# Mutations in a minibinder against an IrrE N-terminal-like domain-containing protein

The target was an IrrE N-terminal-like domain-containing protein.

Target sequence: MGYYTTAEIVKIVNKLIDRCGTRDPYKVAKELGINVIYRNFDKQRGAYKVILKNRFVFLKNGMHPVVEQIVLWHEIGHDILHRQEAVAVGGFKEFNIFDMRENRMEYEANIFASQASLPDDTILEYIENGYDIQQIARAMCSDINLIALKVDTLIAQGYQLRKQEHQNDFLKYSKKI

Starting binder sequence: NITEKEKLALGDGLFDVFELIEKGDDSGIEVLIKVIKKFPKYKDELLEQVKNSDNPNAKELIKKVIKALNQ

In silico complex, binder last:
Amino acid sequence: MGYYTTAEIVKIVNKLIDRCGTRDPYKVAKELGINVIYRNFDKQRGAYKVILKNRFVFLKNGMHPVVEQIVLWHEIGHDILHRQEAVAVGGFKEFNIFDMRENRMEYEANIFASQASLPDDTILEYIENGYDIQQIARAMCSDINLIALKVDTLIAQGYQLRKQEHQNDFLKYSKKI
Amino acid sequence: NITEKEKLALGDGLFDVFELIEKGDDSGIEVLIKVIKKFPKYKDELLEQVKNSDNPNAKELIKKVIKALNQ
């Protein structure tokens, strides 16, 4: 089982964004040929599945637009990084994308979503102006866990940043939602 | 050839079908047979998805589908 490094995922995302010319995940999904379908899920937020050699992302109706975009980026991450694994196991289901206990592929999809949704320069400017990750998450209407992952990607890219204290429970107990 | 609208509808419906099959609900197999009869060119691909499903009885389900299609 081959895993991606953070640096490899960053390169993959940067190349994808450069090729598509946008960070709009709906336009990126369309350019990739991913079929997006909305469903009345109860607790499930999304799913990625290959059906008849076509790639589908299923999204819960009624999510906050910011949450929906994060979930969509996460599923695009599975399409790019984990398509063969999805075929082998019959797809991926997403209840809480930040519940990554013993699941390396979910972590990789979150790194993908973090790099894709959060431009380097935007985050670096907040950091230079003294914002912590909680303040950045509020200012960008994003998830604090995603911002924490973004800071980790910037450190992995060689930026000289102080690691900020954050509520990152990727490697700790987390509640299943 | 199927249209884009038909592809989306088929993908949406098959998502439910495979969920039922994973749960061991026989209605999933009954719907799958109807889909194959309507779109016979997809038979092999759909049976491969049954084979790859998280259902321990996948081989018997495939036999059931093939038997029903020959009737």

All structures and binding effects described here were inferred by computation, and none was measured.

## Design 1: E45V

For binding to the target, E45V in the starting binder was predicted to be highly detrimental. Binder E45, in helix 3, had rested against target K53 and formed a salt bridge with it. With valine there, the binder could not be placed reliably on the target. Losing the charge pair may have contributed, as may valine's poor fit in a helix. The starting sequence remained the best design so far.

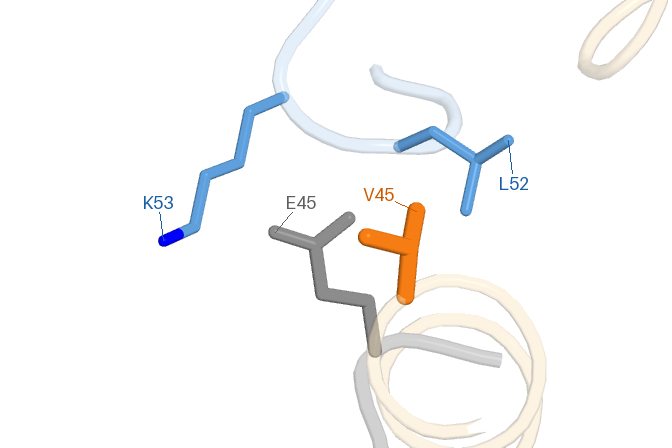
E45V overlaid on the earlier design's pose, with the old side chain in gray, the new one in orange and target L52 and K53 in blue. The close-ups each come from a single predicted structure, whose polar contacts are dashed; a bond that most other predictions lack is treated as absent in the text.

## Design 2: D12E

D12E in the binder left predicted binding about as it was. In helix 1, binder D12 had packed against target I37 and engaged target R39 through a salt bridge and a backbone hydrogen bond. Glutamate kept the salt bridge and the I37 contact, and packed against R39 in place of the hydrogen bond, while binder F15 lost its contact with R39. Either acid therefore seemed able to pair with this arginine. The mutation was not carried forward.

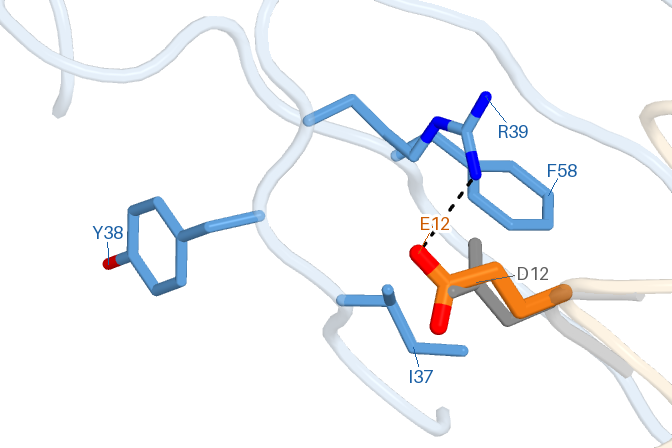
D12E beside target I37, Y38, R39 and F58.

## Design 3: L8A

When L8A was applied, the binder's hold on the target was predicted to weaken. Binder L8, in helix 1, had lain against N35 and I37 on a target strand, and the alanine variant gave no dependable bound arrangement. A methyl group was probably too short to cover the surface that leucine had buried. L8 was retained.

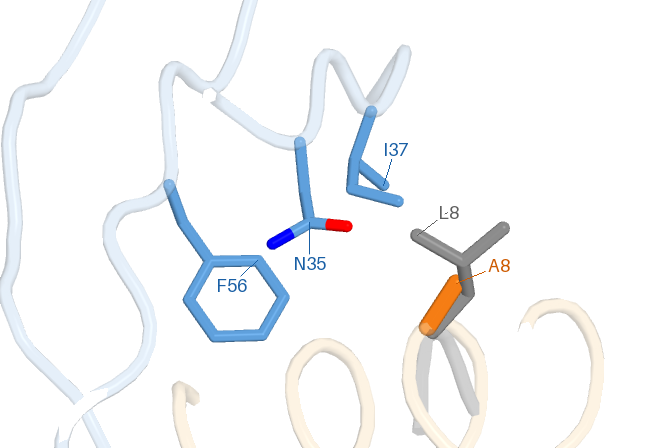
L8A with target N35, I37 and F56.

## Design 4: L61F

The L61F variant was predicted to bind more strongly than the starting sequence. Binder position 61, in helix 4, made no lasting contact with the target as either leucine or phenylalanine. Elsewhere, packing was lost between binder L8 and target N35, and between binder E45 and target K53. These contacts did not explain the gain, although the larger ring might have altered packing within the binder. The L61F variant became the best design so far.

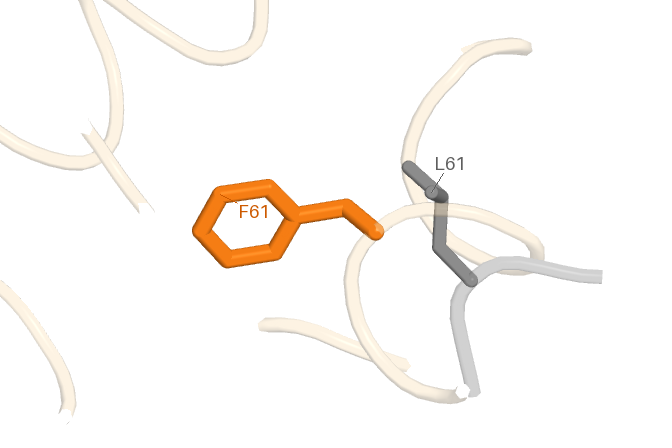
L61F, with no target residue near enough to be shown.

## Design 5: G11I and L46Y

Given G11I and L46Y, the variant was expected to fall far short of the best design so far in binding. Binder G11, in helix 1, had only grazed a hydrophobic patch formed by target I37, I51, F56 and F58, and isoleucine packed against that whole patch. In helix 3, binder Y46 contacted target L52 as leucine had. Binder D54 gained a backbone-to-backbone hydrogen bond with target A88, but binder K7 and D12 lost their packing against target N54 and I37, respectively.

Glycine may have let helix 1 sit close to the target strands, so that even a chemically suitable side chain acted as a wedge. The effect could not be separated from that of L46Y, however, and neither mutation was kept.

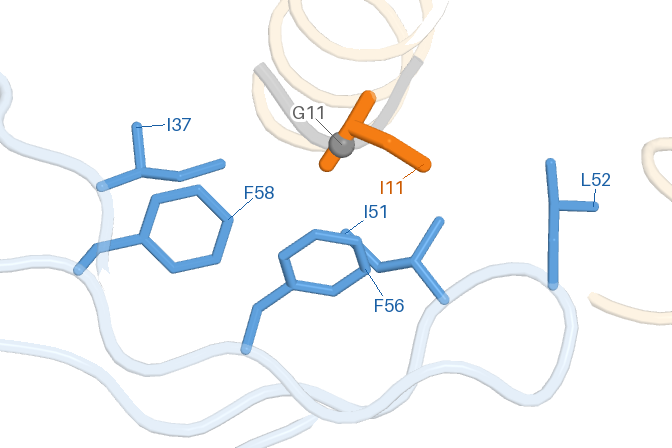
G11I facing target I37, I51, L52, F56 and F58.

## Design 6: E4D

E4D was binding-neutral in the prediction. Binder E4, early in helix 1, had only brushed target N35, and the shorter aspartate made no persistent contact. Binder D54 picked up packing against target V89 without evident benefit. Position 4 appeared too peripheral for the length of its acidic side chain to matter, and E4 was retained.

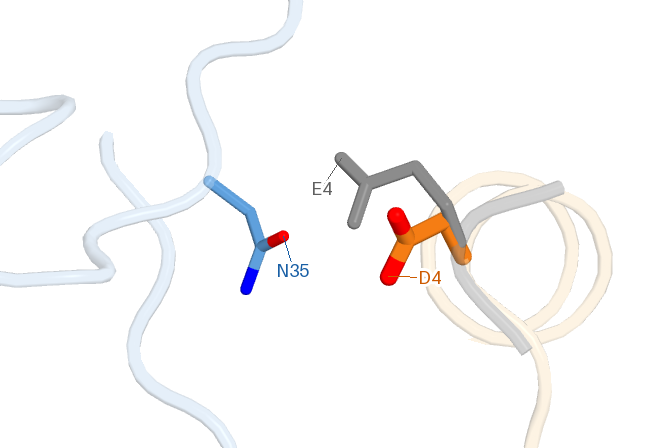
E4D near target N35.

## Design 7: L32F and N55S

As far as modelled binding went, L32F and N55S together were neutral. Neither binder position 32, in helix 2, nor position 55, in a loop, touched the target consistently before or after mutation. A contact appeared between binder F18 and target K49 but brought no clear advantage. The pair was probably tolerated because both sites lay outside the interface, and it was not carried forward.

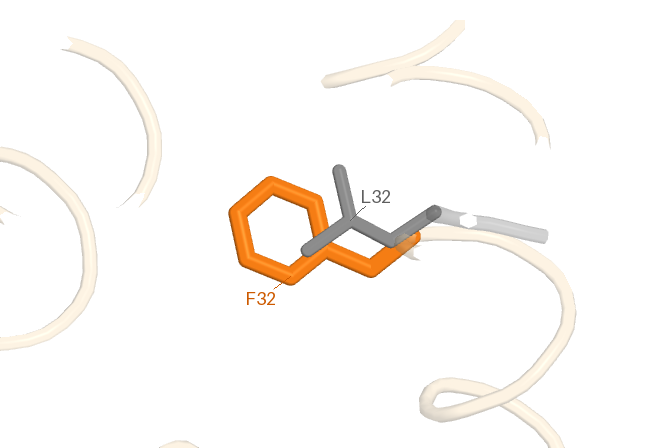
L32F, with no target residue within drawing range.

## Design 8: F15V

In the computed comparison, F15V in the binder left binding essentially unchanged. Binder F15, in helix 1, had packed against target R39, F41, A47, K49 and F58. Valine still reached R39, K49 and F58, but not F41 or A47. Binder E19 switched its salt bridge from target K93 to R39, binder L10 and D54 gained contacts with target I51 and V89, respectively, and binder D12 lost its contact with target I37. The new interactions may have offset removal of the ring. F15 was retained.

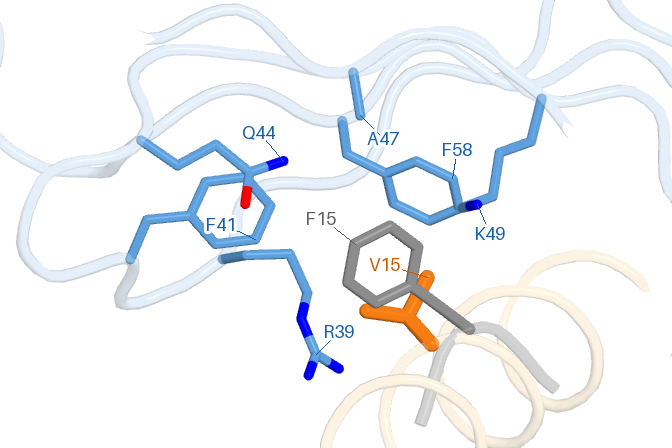
F15V among target R39, F41, Q44, A47, K49 and F58.

## Design 9: E22L

With E22L applied, association with the target was expected to weaken sharply. Binder E22, in helix 1, had formed a salt bridge with target K93, and the leucine variant yielded no trustworthy model of the complex. Leucine cannot pair with a lysine's positive charge, which suggested that this end of the helix relied on electrostatic anchoring. The mutation was discarded.

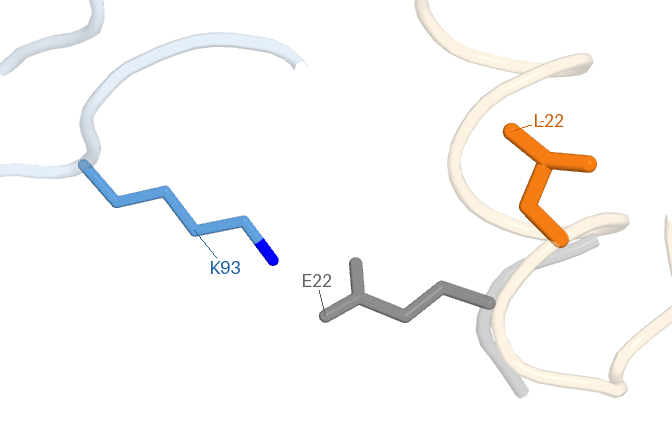
E22L overlaid on the earlier design's pose, next to target K93.

## Design 10: E45R and L46Y

The variant with E45R and L46Y was predicted to bind much less strongly. In the best design so far, binder E45 only skimmed target L52, while its helix 3 neighbor L46 packed against that residue. After mutation, the binder's position on the target was uncertain. Arginine could have been repelled by target K53, and tyrosine could have been too bulky or polar beside target L52. L46Y had also been present in design 5, but neither design isolated it. Both mutations were dropped.

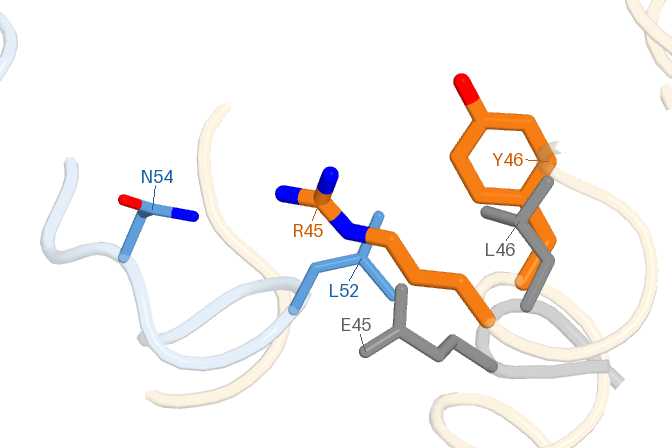
L46Y and E45R overlaid on the earlier design's pose, with target L52 and N54.

## Design 11: G11M and D54Y

With G11M and D54Y, the variant was expected to trail the best design so far by a wide margin in binding. Methionine at binder position 11 packed against target I37, I51, F56 and F58, which glycine had scarcely reached. In a binder loop, tyrosine replaced the glancing contact between D54 and target A88 with packing against A88 and V89. Binder K7 gained a hydrogen bond to target N54, while binder D12 again lost its contact with target I37.

Added contacts thus did not guarantee better predicted binding. As with isoleucine, crowding at position 11 was plausible, although D54Y could also have been responsible. Neither mutation was kept.

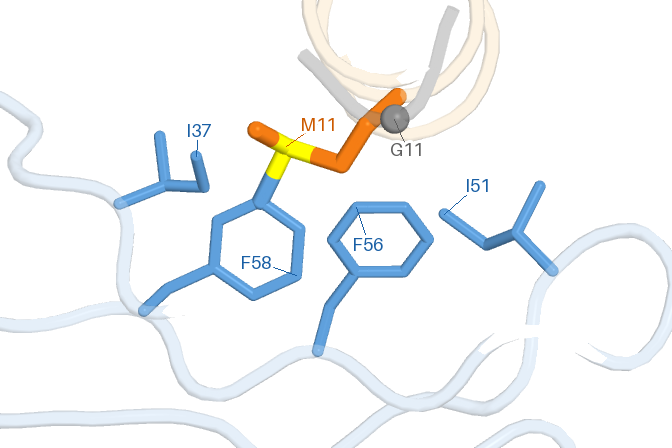
G11M facing target I37, I51, F56 and F58.

## Design 12: Q49V

Q49V was a large loss for predicted binding. Binder Q49, in helix 3, had hydrogen-bonded to the backbone of target V50 and L52 and packed against target I51. Valine made no stable contact, and new packing between binder F18 and target K49 did not compensate. Glutamine's amide probably satisfied exposed backbone groups along the target strand, a role for which valine has neither the reach nor the polar atoms. Q49 was retained.

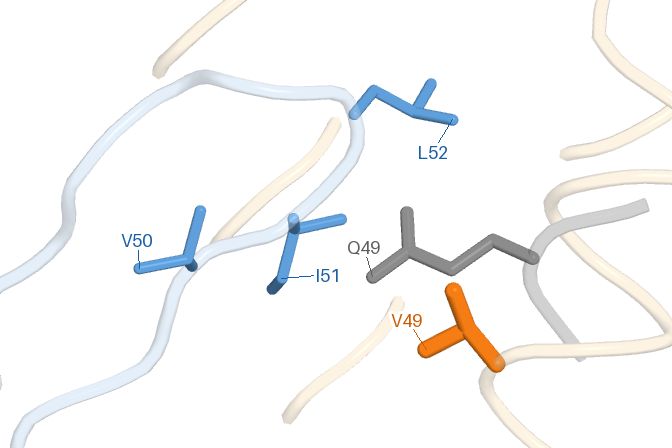
Q49V alongside target V50, I51 and L52.

## Design 13: L14M and A68K

For computed binding to the target, L14M and A68K together were strongly beneficial. In helix 1, binder M14 packed against target I51 as leucine had, whereas binder position 68, in helix 4, had no sustained target contact in either form. Binder L10 gained packing against target I51, and binder K7 and D12 lost theirs against target N54 and I37, respectively.

Flexible methionine may have allowed a better fit around target I51, and lysine may have favored the binder's own helix or surface charge. The contacts did not account for the size of the gain, and neither mutation could be credited alone. Both joined L61F in the new best design so far.

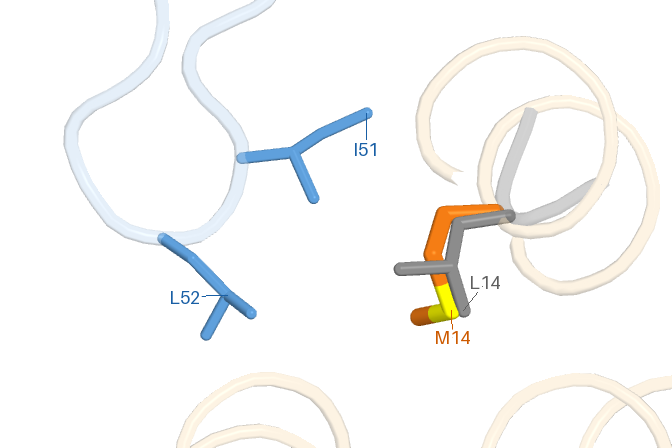
L14M beside target I51 and L52.

## Design 14: D12L

By prediction, D12L in the binder weakened binding to the target. Binder D12 had formed a salt bridge with target R39, which leucine exchanged for packing against target I37 and R39. Because glutamate had been tolerated here in design 2, negative charge seemed to matter more than side-chain length or added nonpolar contact. D12 was retained.

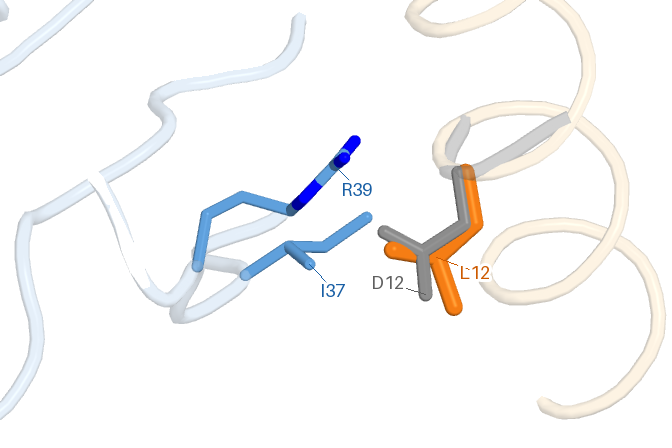
D12L with target I37 and R39.

## Design 15: I2M

When I2M was introduced, binding to the target was predicted to strengthen. Binder position 2, in the N-terminal loop, made only marginal contact with target N54 as either residue, but binder K7 regained its packing against N54. The unbranched side chain may have let the start of helix 1 settle differently, though the contacts at position 2 itself offered no explanation. I2M was carried forward into the best design so far.

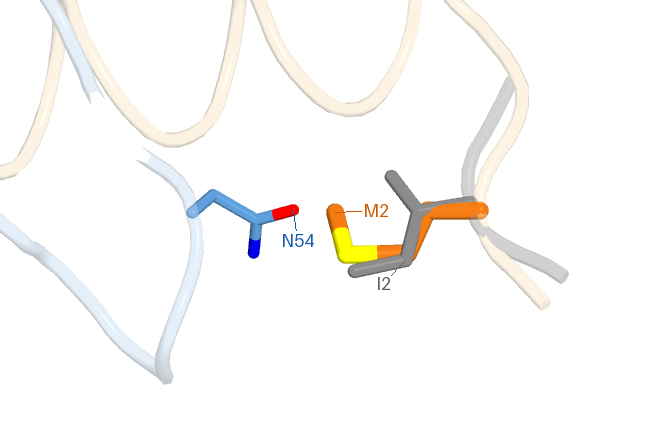
I2M near target N54.

## Design 16: F15V

The F15V variant, now also carrying I2M, L14M and A68K alongside L61F, was predicted to bind less strongly than the best design so far. Binder F15 had packed against target R39, F41, K49 and F58, whereas valine reached only R39 and F58. Binder E19 again moved its salt bridge from target K93 to R39.

In design 8, where this mutation was neutral, valine had kept the contact with target K49, and new packing had appeared elsewhere. Neither happened here, which may explain why the cost of removing the ring depended on the surrounding sequence. F15 was retained.

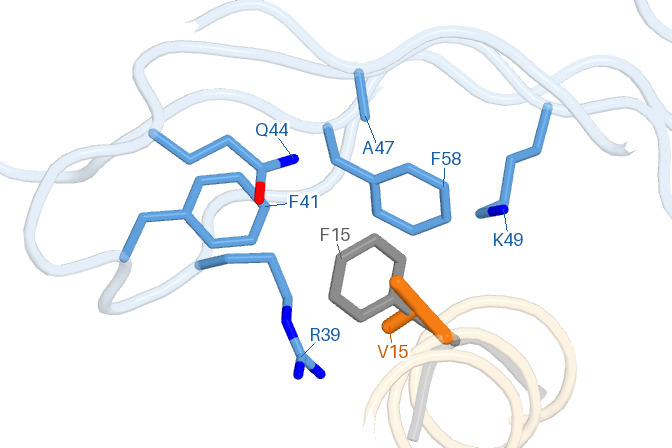
F15V with target R39, F41, Q44, A47, K49 and F58.

## Final design: I2M, L14M, L61F and A68K

Design 15 was the best overall. It was predicted to bind far better than the starting sequence, and its interface was modelled with confidence.

Final binder sequence: NMTEKEKLALGDGMFDVFELIEKGDDSGIEVLIKVIKKFPKYKDELLEQVKNSDNPNAKEFIKKVIKKLNQ

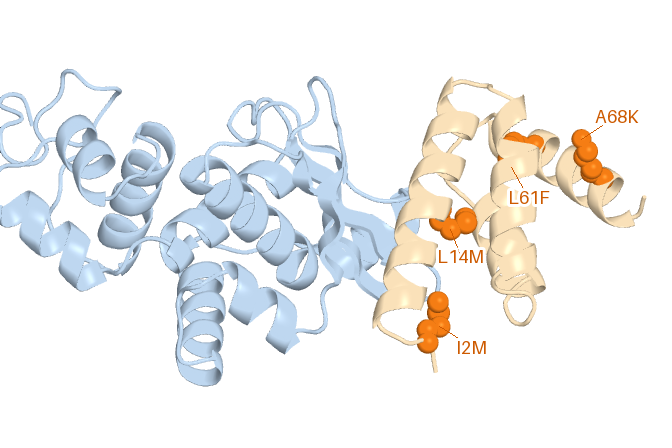
The whole final complex, with the target in pale blue, the binder in pale orange and the side chains that differ from the start as orange spheres.

## What the predictions favored

The predictions favored a binder that laid the nonpolar face of helix 1 across the target strands. Binder L8 covered target I37, L10 covered target I51 and L52, and M14 met target I51, while binder K7 rested against target N35 and N54. An aromatic ring at binder position 15, reaching target R39, F41, K49 and F58, was safer than valine. Glycine remained the preferred choice at position 11, although larger residues were tested only alongside other mutations.

Acidic side chains were favored beside this face, with binder D12 and D16 pairing with target R39, and binder E19 and E22 with target K93. Helix 3 supplied a long polar side chain, Q49, for the backbone of target V50 and L52, and binder L46 and loop residue Y42 packed against L52. Binder M2, F61 and the combination of M14 with K68 were also favored, for reasons that direct contacts left unclear.

The predictions argued against replacing the acids at binder positions 12, 22 and 45 with nonpolar residues, shortening L8 or removing the amide of Q49. With less certainty, they also disfavored adding bulk at positions 11 and 46.